Engineer: The target is the transcription antitermination protein NusB from Ignavibacteriota: MITIGRQKSKRRIIREKVLQVLYAYYFKSEGIDHLFNTVFEDVKKGPDRDFGRSLVDKVIINWKRYDLDLETNVQNWVIERIAILDLIIIKMGMAEINEFPEIPPKVTINECIEIAKEFSTDESGKFVNGILDRYHGDLRKSDKLNKSGLGKIDKPAKGSHG

The starting design is an 82-residue minibinder: MSEEEEKKLARVLAKFFEVMGLTPSDGEDAIEEVISALKKSPKEAEVLEYYFEEILDSYGDESEEARELLEELLEMVREAKQ

Backbone model:
Amino acid sequence: MITIGRQKSKRRIIREKVLQVLYAYYFKSEGIDHLFNTVFEDVKKGPDRDFGRSLVDKVIINWKRYDLDLETNVQNWVIERIAILDLIIIKMGMAEINEFPEIPPKVTINECIEIAKEFSTDESGKFVNGILDRYHGDLRKSDKLNKSGLGKIDKPAKGSHG
Amino acid sequence: MSEEEEKKLARVLAKFFEVMGLTPSDGEDAIEEVISALKKSPKEAEVLEYYFEEILDSYGDESEEARELLEELLEMVREAKQ
């Protein structure tokens, strides 16, 4: 069966707006509330806007924690060469895996890969995949993966990552 | 959502979670969470629709059975929103 091409999902669009907020925040030092409200002006109050706000906040609050997590899994000279856009996408992925119990990690990883391919490069997509896939595996092995509901879809990927 | 619709949804979810390799205990917990969210409000049903769409996008090419179950679940969630 041939699947008809899908329009970009609502949550993909929200994640892309989150990337825009975080990118602007990184470079412009404007207040996060103002940046969020500007980028999300066309998103009605509701679950989508709440998702976007929570993801922005979780990335910012945990920015240094995710720096440390990245340093544990990647050598410093590689970290210093990560494009800022790719770095933000990686931290969005880390935040979703850690802080959003209802989202399966593979969904997060695939979303981050597609966003990296669209906003950066195909090579960025592969790099983001390698980082987040390893990160997800490490959290699973150390029993730090706190998922619920649909987010528990995770375990059937035997051999896909190790 | 009627009791019969809820039971049908639970059966389809159980089959889906089995296909996805969840333990019976994790599957039962996940079913309860999905059904509870769907019954809570139209906004929660909208969020569930988004989750199933994302899962379909990520897992739909890995198994025709998983894809068919996900498409059925999406239809059921969309109907329950009405």

Where do they meet?

Analyst: The complexes are modeled, and every binding outcome is predicted from them, not measured. The binder's first three helices gather around target Leu150 and Ile153. Helix 3 also runs past target Pro104, Lys106 and Val107 to a basic patch of Lys10, Arg11, Arg12 and Arg15.

Engineer: What does the first round's mutation, aspartate 26 to leucine, do to the strength of the complex?

Analyst: Nothing notable is predicted, so the starting design stays. This helix 2 position still touches target Lys152 but loses its salt bridge. Binder Glu33 picks one up with that lysine, which may compensate.

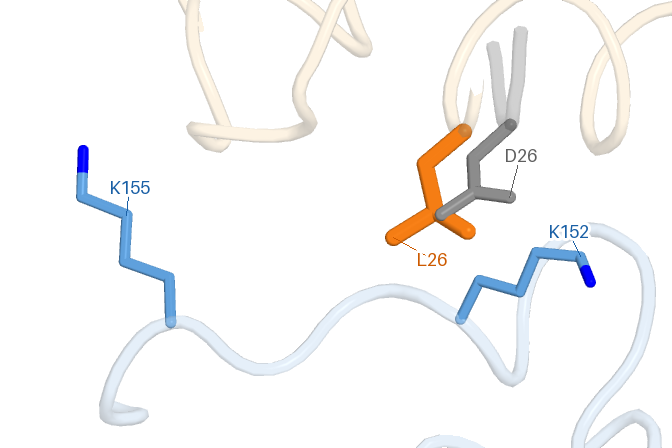
Aspartate 26 to leucine near target Lys152 and Lys155, with the old side chain gray, the new one orange and target residues blue. In every panel, a dashed line is a polar contact in that particular model; the text counts only contacts that most of the models share.

Engineer: Would a variant with phenylalanine 16 to tyrosine, leucine 22 to histidine and glutamate 62 to aspartate outcompete the starting design?

Analyst: No, it is predicted to lose badly. Tyr16 and His22 add hydrogen bonds to the target backbone, but Asp62 drops the salt bridge to target Lys106. The binder shifts, separating its Phe17 from target Leu150 and its Met20 from target Ile153. No single mutation can be blamed.

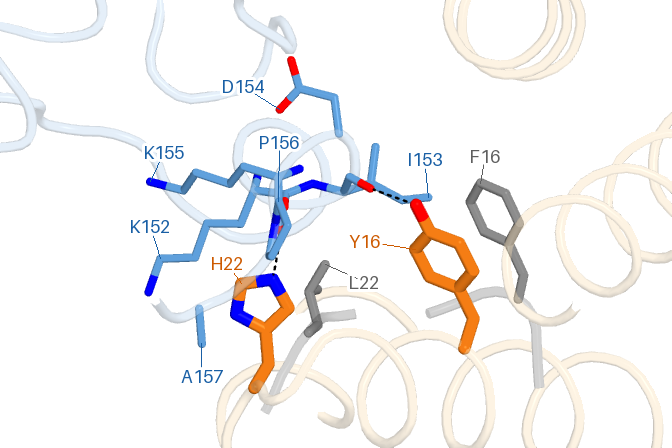
Leucine 22 to histidine and phenylalanine 16 to tyrosine, near target Lys152, Ile153 and Lys155.

Engineer: Imagine changing only tyrosine 50 to tryptophan, in helix 3. How would affinity compare?

Analyst: Predicted affinity is roughly unchanged, so tyrosine stays. The larger ring keeps target Lys10 and Arg11 and also reaches Pro47 and Asp48, without evident benefit.

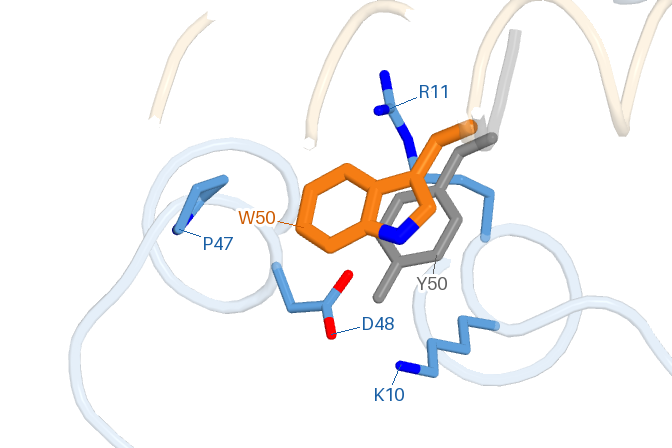
Tyrosine 50 to tryptophan, near target Lys10, Arg11, Pro47 and Asp48.

Engineer: What is your verdict on glycine 21 to lysine, leucine 22 to valine and glutamate 54 to arginine: help, hindrance or neither?

Analyst: A major hindrance to predicted binding. The binder can no longer be placed reliably, so its new contacts are unknown. Glu54 pairs with target Arg15 beside Arg11, and an arginine there is plausibly repelled, though the two loop mutations may contribute.

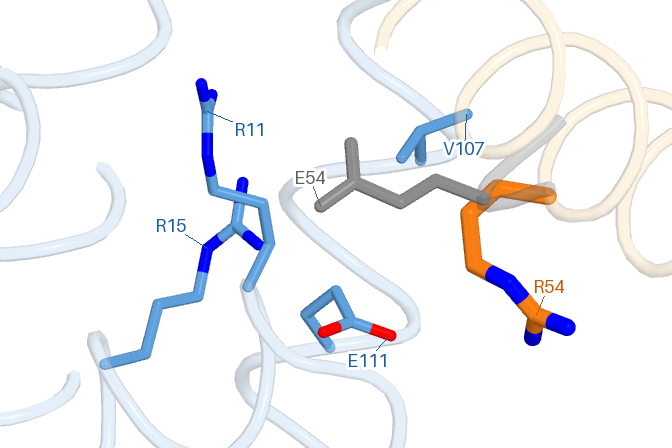
Glutamate 54 to arginine, near target Arg11, Arg15, Val107 and Glu111.

Engineer: What does tyrosine 59 to histidine do to the strength of the complex?

Analyst: It strengthens the modeled complex, making this the best design so far. The helix 3 histidine keeps tyrosine's contacts with target Lys106 and Ile153 and adds a hydrogen bond to target Asp154. Binder Glu62 also pairs with target Lys158. The smaller polar ring seems to suit this charged rim.

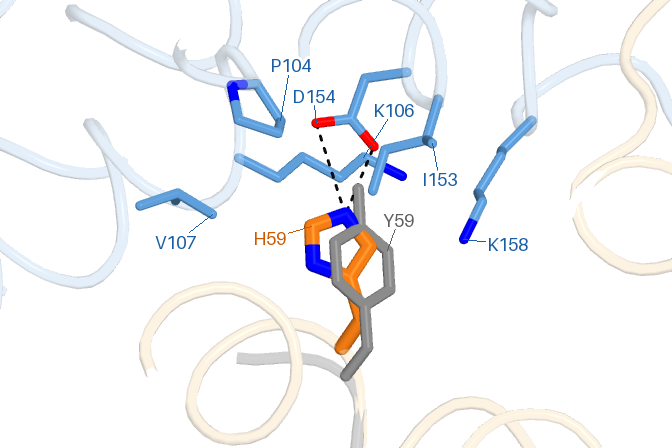
Tyrosine 59 to histidine, near target Lys106, Ile153, Asp154 and Lys158.

Engineer: Would a valine 34 to alanine variant outcompete that His59 design?

Analyst: No, it is expected to lose by a wide margin. Valine in helix 2 rests against target Leu150, while alanine makes no lasting contact. Trimming it probably loosens the hydrophobic packing there.

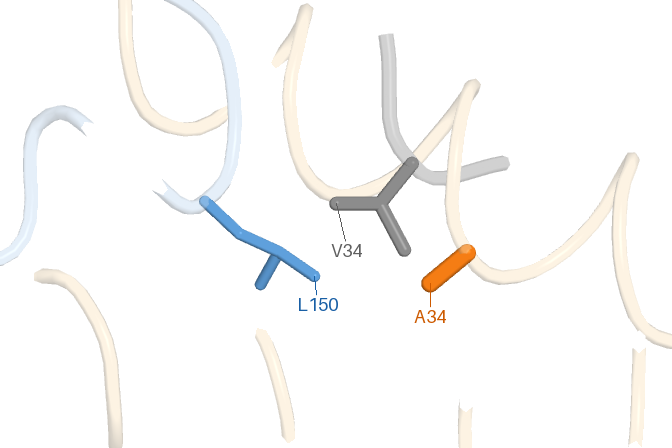
Valine 34 to alanine, near target Leu150.

Engineer: Imagine the best design so far with threonine 23 to serine, valine 47 to asparagine and glutamate 54 to aspartate. How would affinity compare?

Analyst: Predicted affinity is higher, and all three carry forward. Binder position 47 trades contact with target Pro47 for a hydrogen bond to target Arg11. Asp54 keeps the salt bridge to target Arg15 but gives up Arg11, and loop position 23 has no stable contact either way. The new hydrogen bond may help, but this round doesn't isolate it.

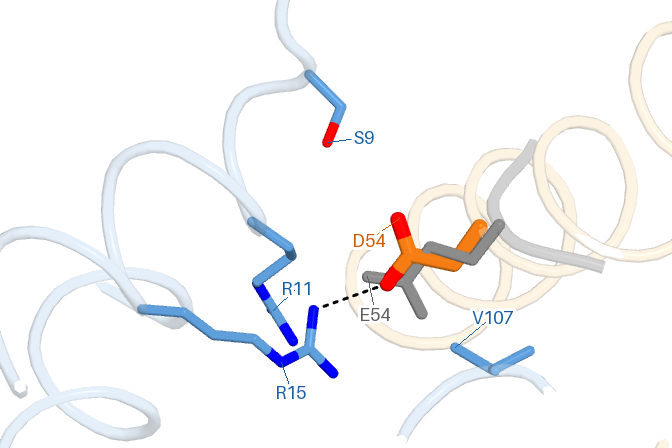
Glutamate 54 to aspartate, near target Ser9, Arg11, Arg15 and Val107.

Engineer: Are leucine 22 to isoleucine, leucine 48 to alanine and tyrosine 50 to glutamate together a help, a hindrance or neither?

Analyst: A hindrance, by prediction. Glu50 gains a salt bridge to target Lys10 but sits near the acidic target Asp48. Ile22 lets go of target Lys152, Ala48 no longer grazes target Leu150, and binder Met20 leaves target Ile153. The lost packing may outweigh the new charge pair.

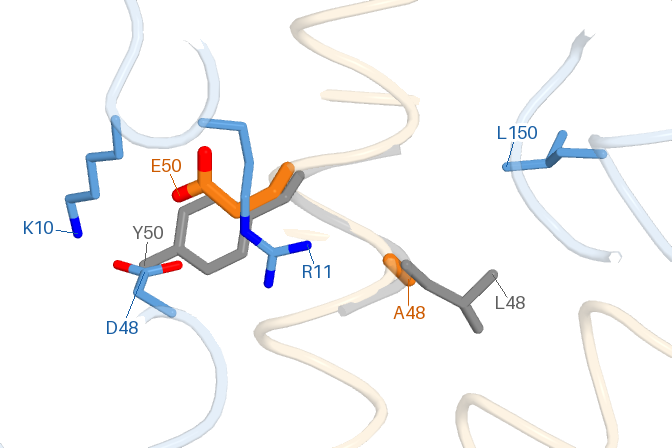
Tyrosine 50 to glutamate and leucine 48 to alanine, near target Lys10, Arg11, Asp48 and Leu150.

Engineer: What do phenylalanine 17 to tryptophan, glycine 21 to glutamine and serine 23 to glycine do to the complex?

Analyst: They are predicted to weaken it. In helix 1, Trp17 keeps target Ile153 but touches Lys152 instead of Leu150, and binder Met20 loses Ile153. Neither new loop residue holds the target. The bigger ring may fit poorly, though the loop changes could also matter.

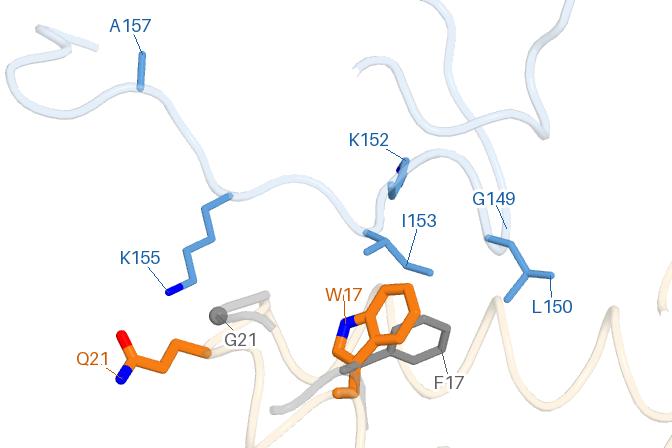
Phenylalanine 17 to tryptophan and glycine 21 to glutamine, near target Leu150, Lys152 and Ile153.

Engineer: Would aspartate 57 to glutamine outcompete the best design so far?

Analyst: Plausibly not; they are predicted to be evenly matched, and aspartate stays. This helix 3 position loses both a salt bridge to target Arg12 and a like-charge encounter with target Glu111, so the effects may cancel.

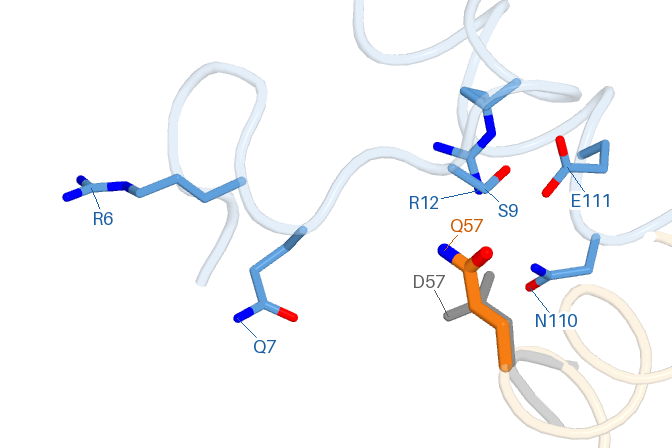
Aspartate 57 to glutamine, near target Gln7, Ser9, Arg12 and Glu111.

Engineer: Suppose the only difference is phenylalanine 17 to leucine. How would affinity compare?

Analyst: Computed affinity is lower. Phenylalanine lies against target Leu150 and Ile153, whereas leucine only brushes them. Taken with the tryptophan round, this suggests phenylalanine is well sized to span both.

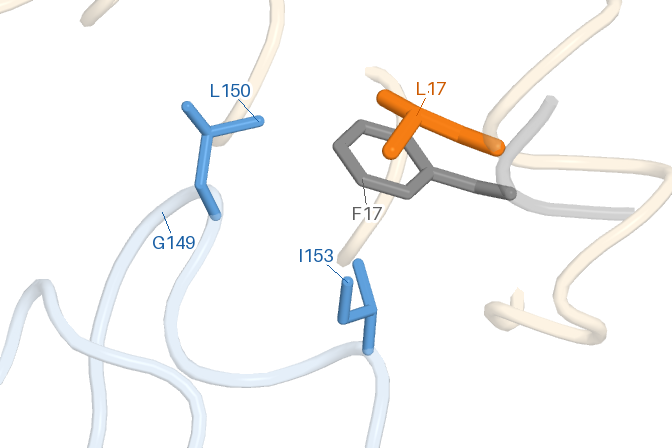
Phenylalanine 17 to leucine, near target Gly149, Leu150 and Ile153.

Engineer: What is your verdict on leucine 22 to methionine, phenylalanine 52 to glutamate and isoleucine 55 to lysine?

Analyst: A severe predicted hindrance, leaving no trustworthy model of the complex. Binder Phe52 and Ile55 both cover target Leu150, and Ile55 also meets target Pro104, Val107 and Ile153. Burying charges there is probably costly, although the three mutations aren't separated.

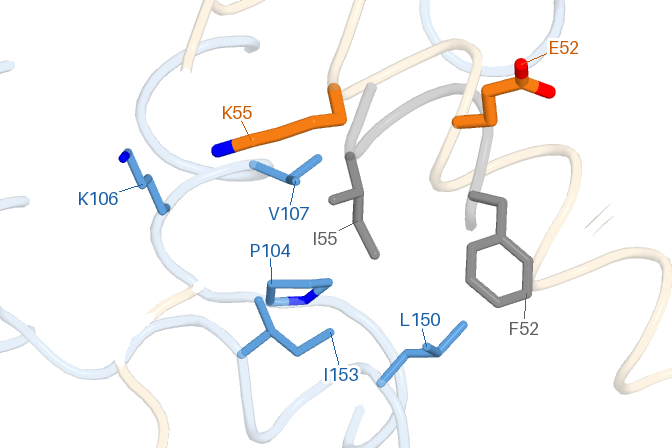
Isoleucine 55 to lysine and phenylalanine 52 to glutamate, near target Pro104, Val107, Leu150 and Ile153.

Engineer: What does tyrosine 50 to aspartate do to the strength of the complex?

Analyst: It is predicted to strengthen it, and Asp50 joins the best design so far. Tyrosine lies across target Lys10, Arg11 and Asp48. Aspartate forms a salt bridge with that arginine, which plausibly outweighs having Asp48's negative charge nearby.

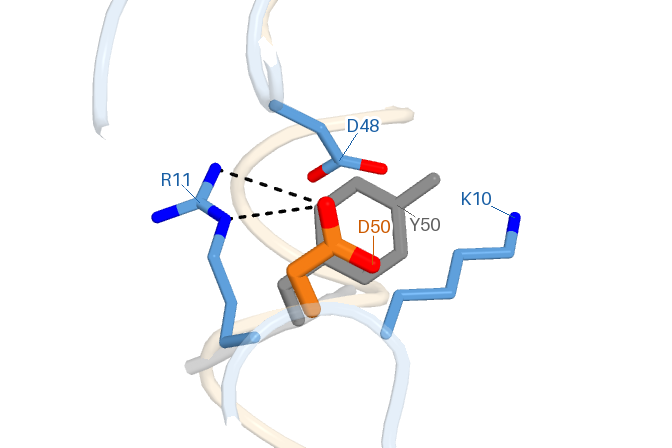
Tyrosine 50 to aspartate, near target Lys10, Arg11 and Asp48.

Engineer: Would a serine 58 to alanine variant outcompete that design?

Analyst: No, it is predicted to fall far behind. Serine in helix 3 touches target Val107 and Asn110, while alanine touches Lys106 and Val107. The hydroxyl hydrogen-bonds to Asn110 in the starting design, so losing that polar partner may matter, but the contacts don't fully explain so large a drop.

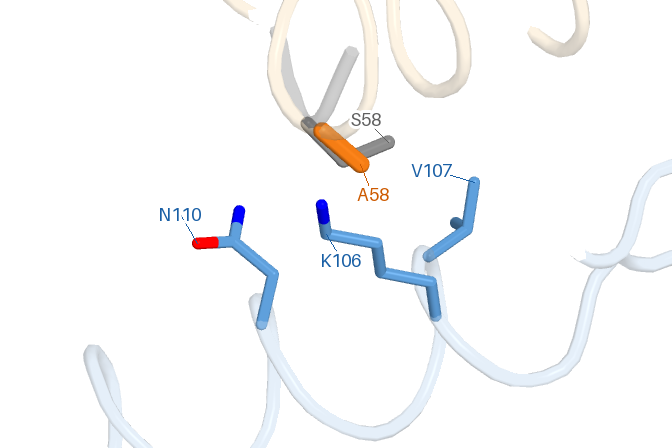
Serine 58 to alanine, near target Lys106, Val107 and Asn110.

Engineer: Imagine changing only aspartate 50 to glutamate. How would affinity compare?

Analyst: Expected affinity is much lower. Aspartate pairs with target Arg11, but with glutamate no dependable arrangement emerges to inspect. The charge is the same, so reach or geometry probably matters. Bulk alone can't explain it, since tyrosine and tryptophan are both accommodated in earlier designs.

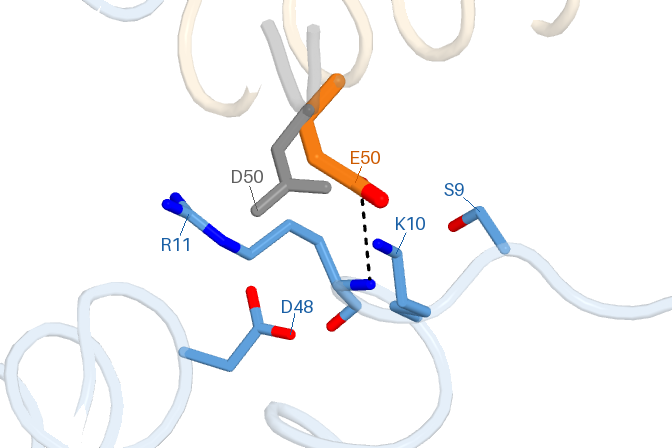
Aspartate 50 to glutamate, near target Ser9, Lys10, Arg11 and Asp48.

Engineer: Help, hindrance or neither: lysine 43 to aspartate, tyrosine 51 to leucine and phenylalanine 52 to leucine?

Analyst: A help to predicted binding, and all three helix 3 mutations are kept. Asp43 still touches target Pro47, and Leu52 still meets target Leu150. Leu51 keeps target Glu102 and Leu150 and adds Ile103. Binder Phe16 now reaches Leu150 too, although Asp50 loses its salt bridge to target Arg11. The leucines may allow a closer fit, but the credit belongs to the set.

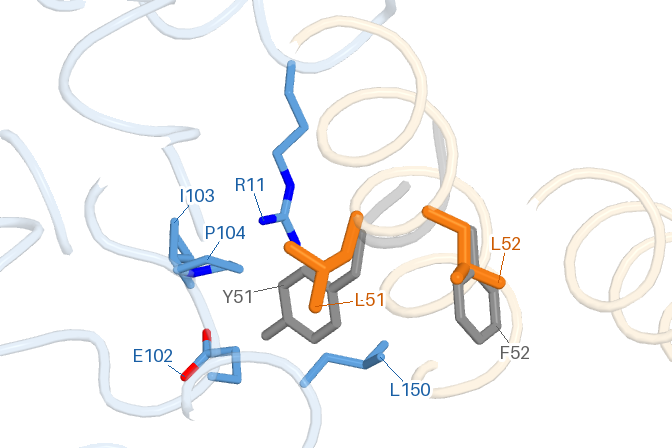
Tyrosine 51 to leucine and phenylalanine 52 to leucine, near target Glu102, Ile103 and Leu150.

Engineer: What does glutamate 33 to aspartate do to the strength of the complex?

Analyst: Nothing notable in the prediction, so glutamate stays. Both helix 2 acids touch target Ser148 and hydrogen-bond to the backbone of target Gly149. Aspartate loses the salt bridge to target Lys152, which appears dispensable here.

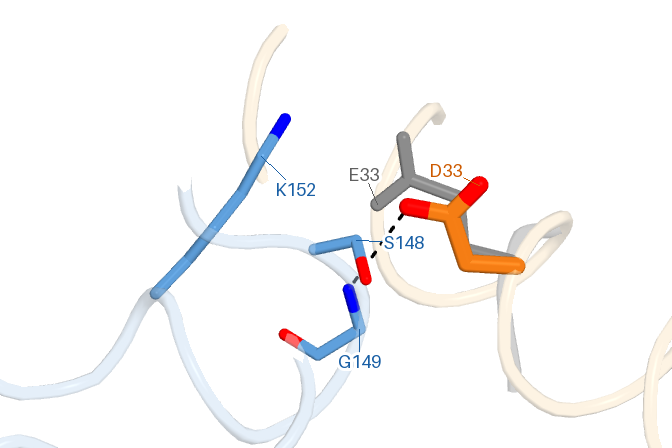
Glutamate 33 to aspartate, near target Ser148, Gly149 and Lys152.

Engineer: Which design is best overall?

Analyst: The one carrying Ser23, Asp43, Asn47, Asp50, Leu51, Leu52, Asp54 and His59. Its interface is modeled with confidence, and it is predicted to bind far better than the start: MSEEEEKKLARVLAKFFEVMGLSPSDGEDAIEEVISALKKSPDEAENLEDLLEDILDSHGDESEEARELLEELLEMVREAKQ

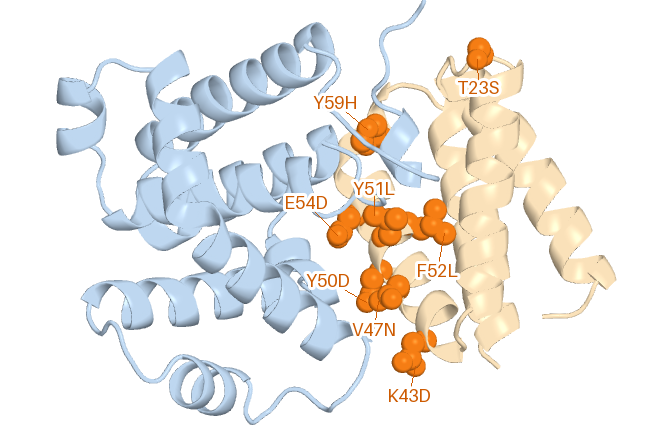
The whole final complex, with the target pale blue, the binder pale orange and side chains that differ from the start as orange spheres.

Engineer: What does this target want from a binder?

Analyst: The predictions favor a hydrophobic cradle for target Leu150 and Ile153, built from binder Phe16, Phe17, Met20, Leu22, Leu51, Leu52 and Ile55, with Val34 alongside. At its rim they favor serine at 58 beside target Asn110, and histidine at 59 bonding to target Asp154. Facing the target's basic patch, they favor short polar or acidic side chains: Asp50 on its own evidence, and Asn47 and Asp54 as part of a group.

Binder positions 26, 33 and 57 each tolerate losing a salt bridge. The predictions argue against trimming Phe17, Val34 or Ser58, or lengthening Asp50 to glutamate. With less certainty, because those mutations come in groups, they also disfavor replacing Leu22, putting a positive charge at 54, or burying charges at 52 and 55.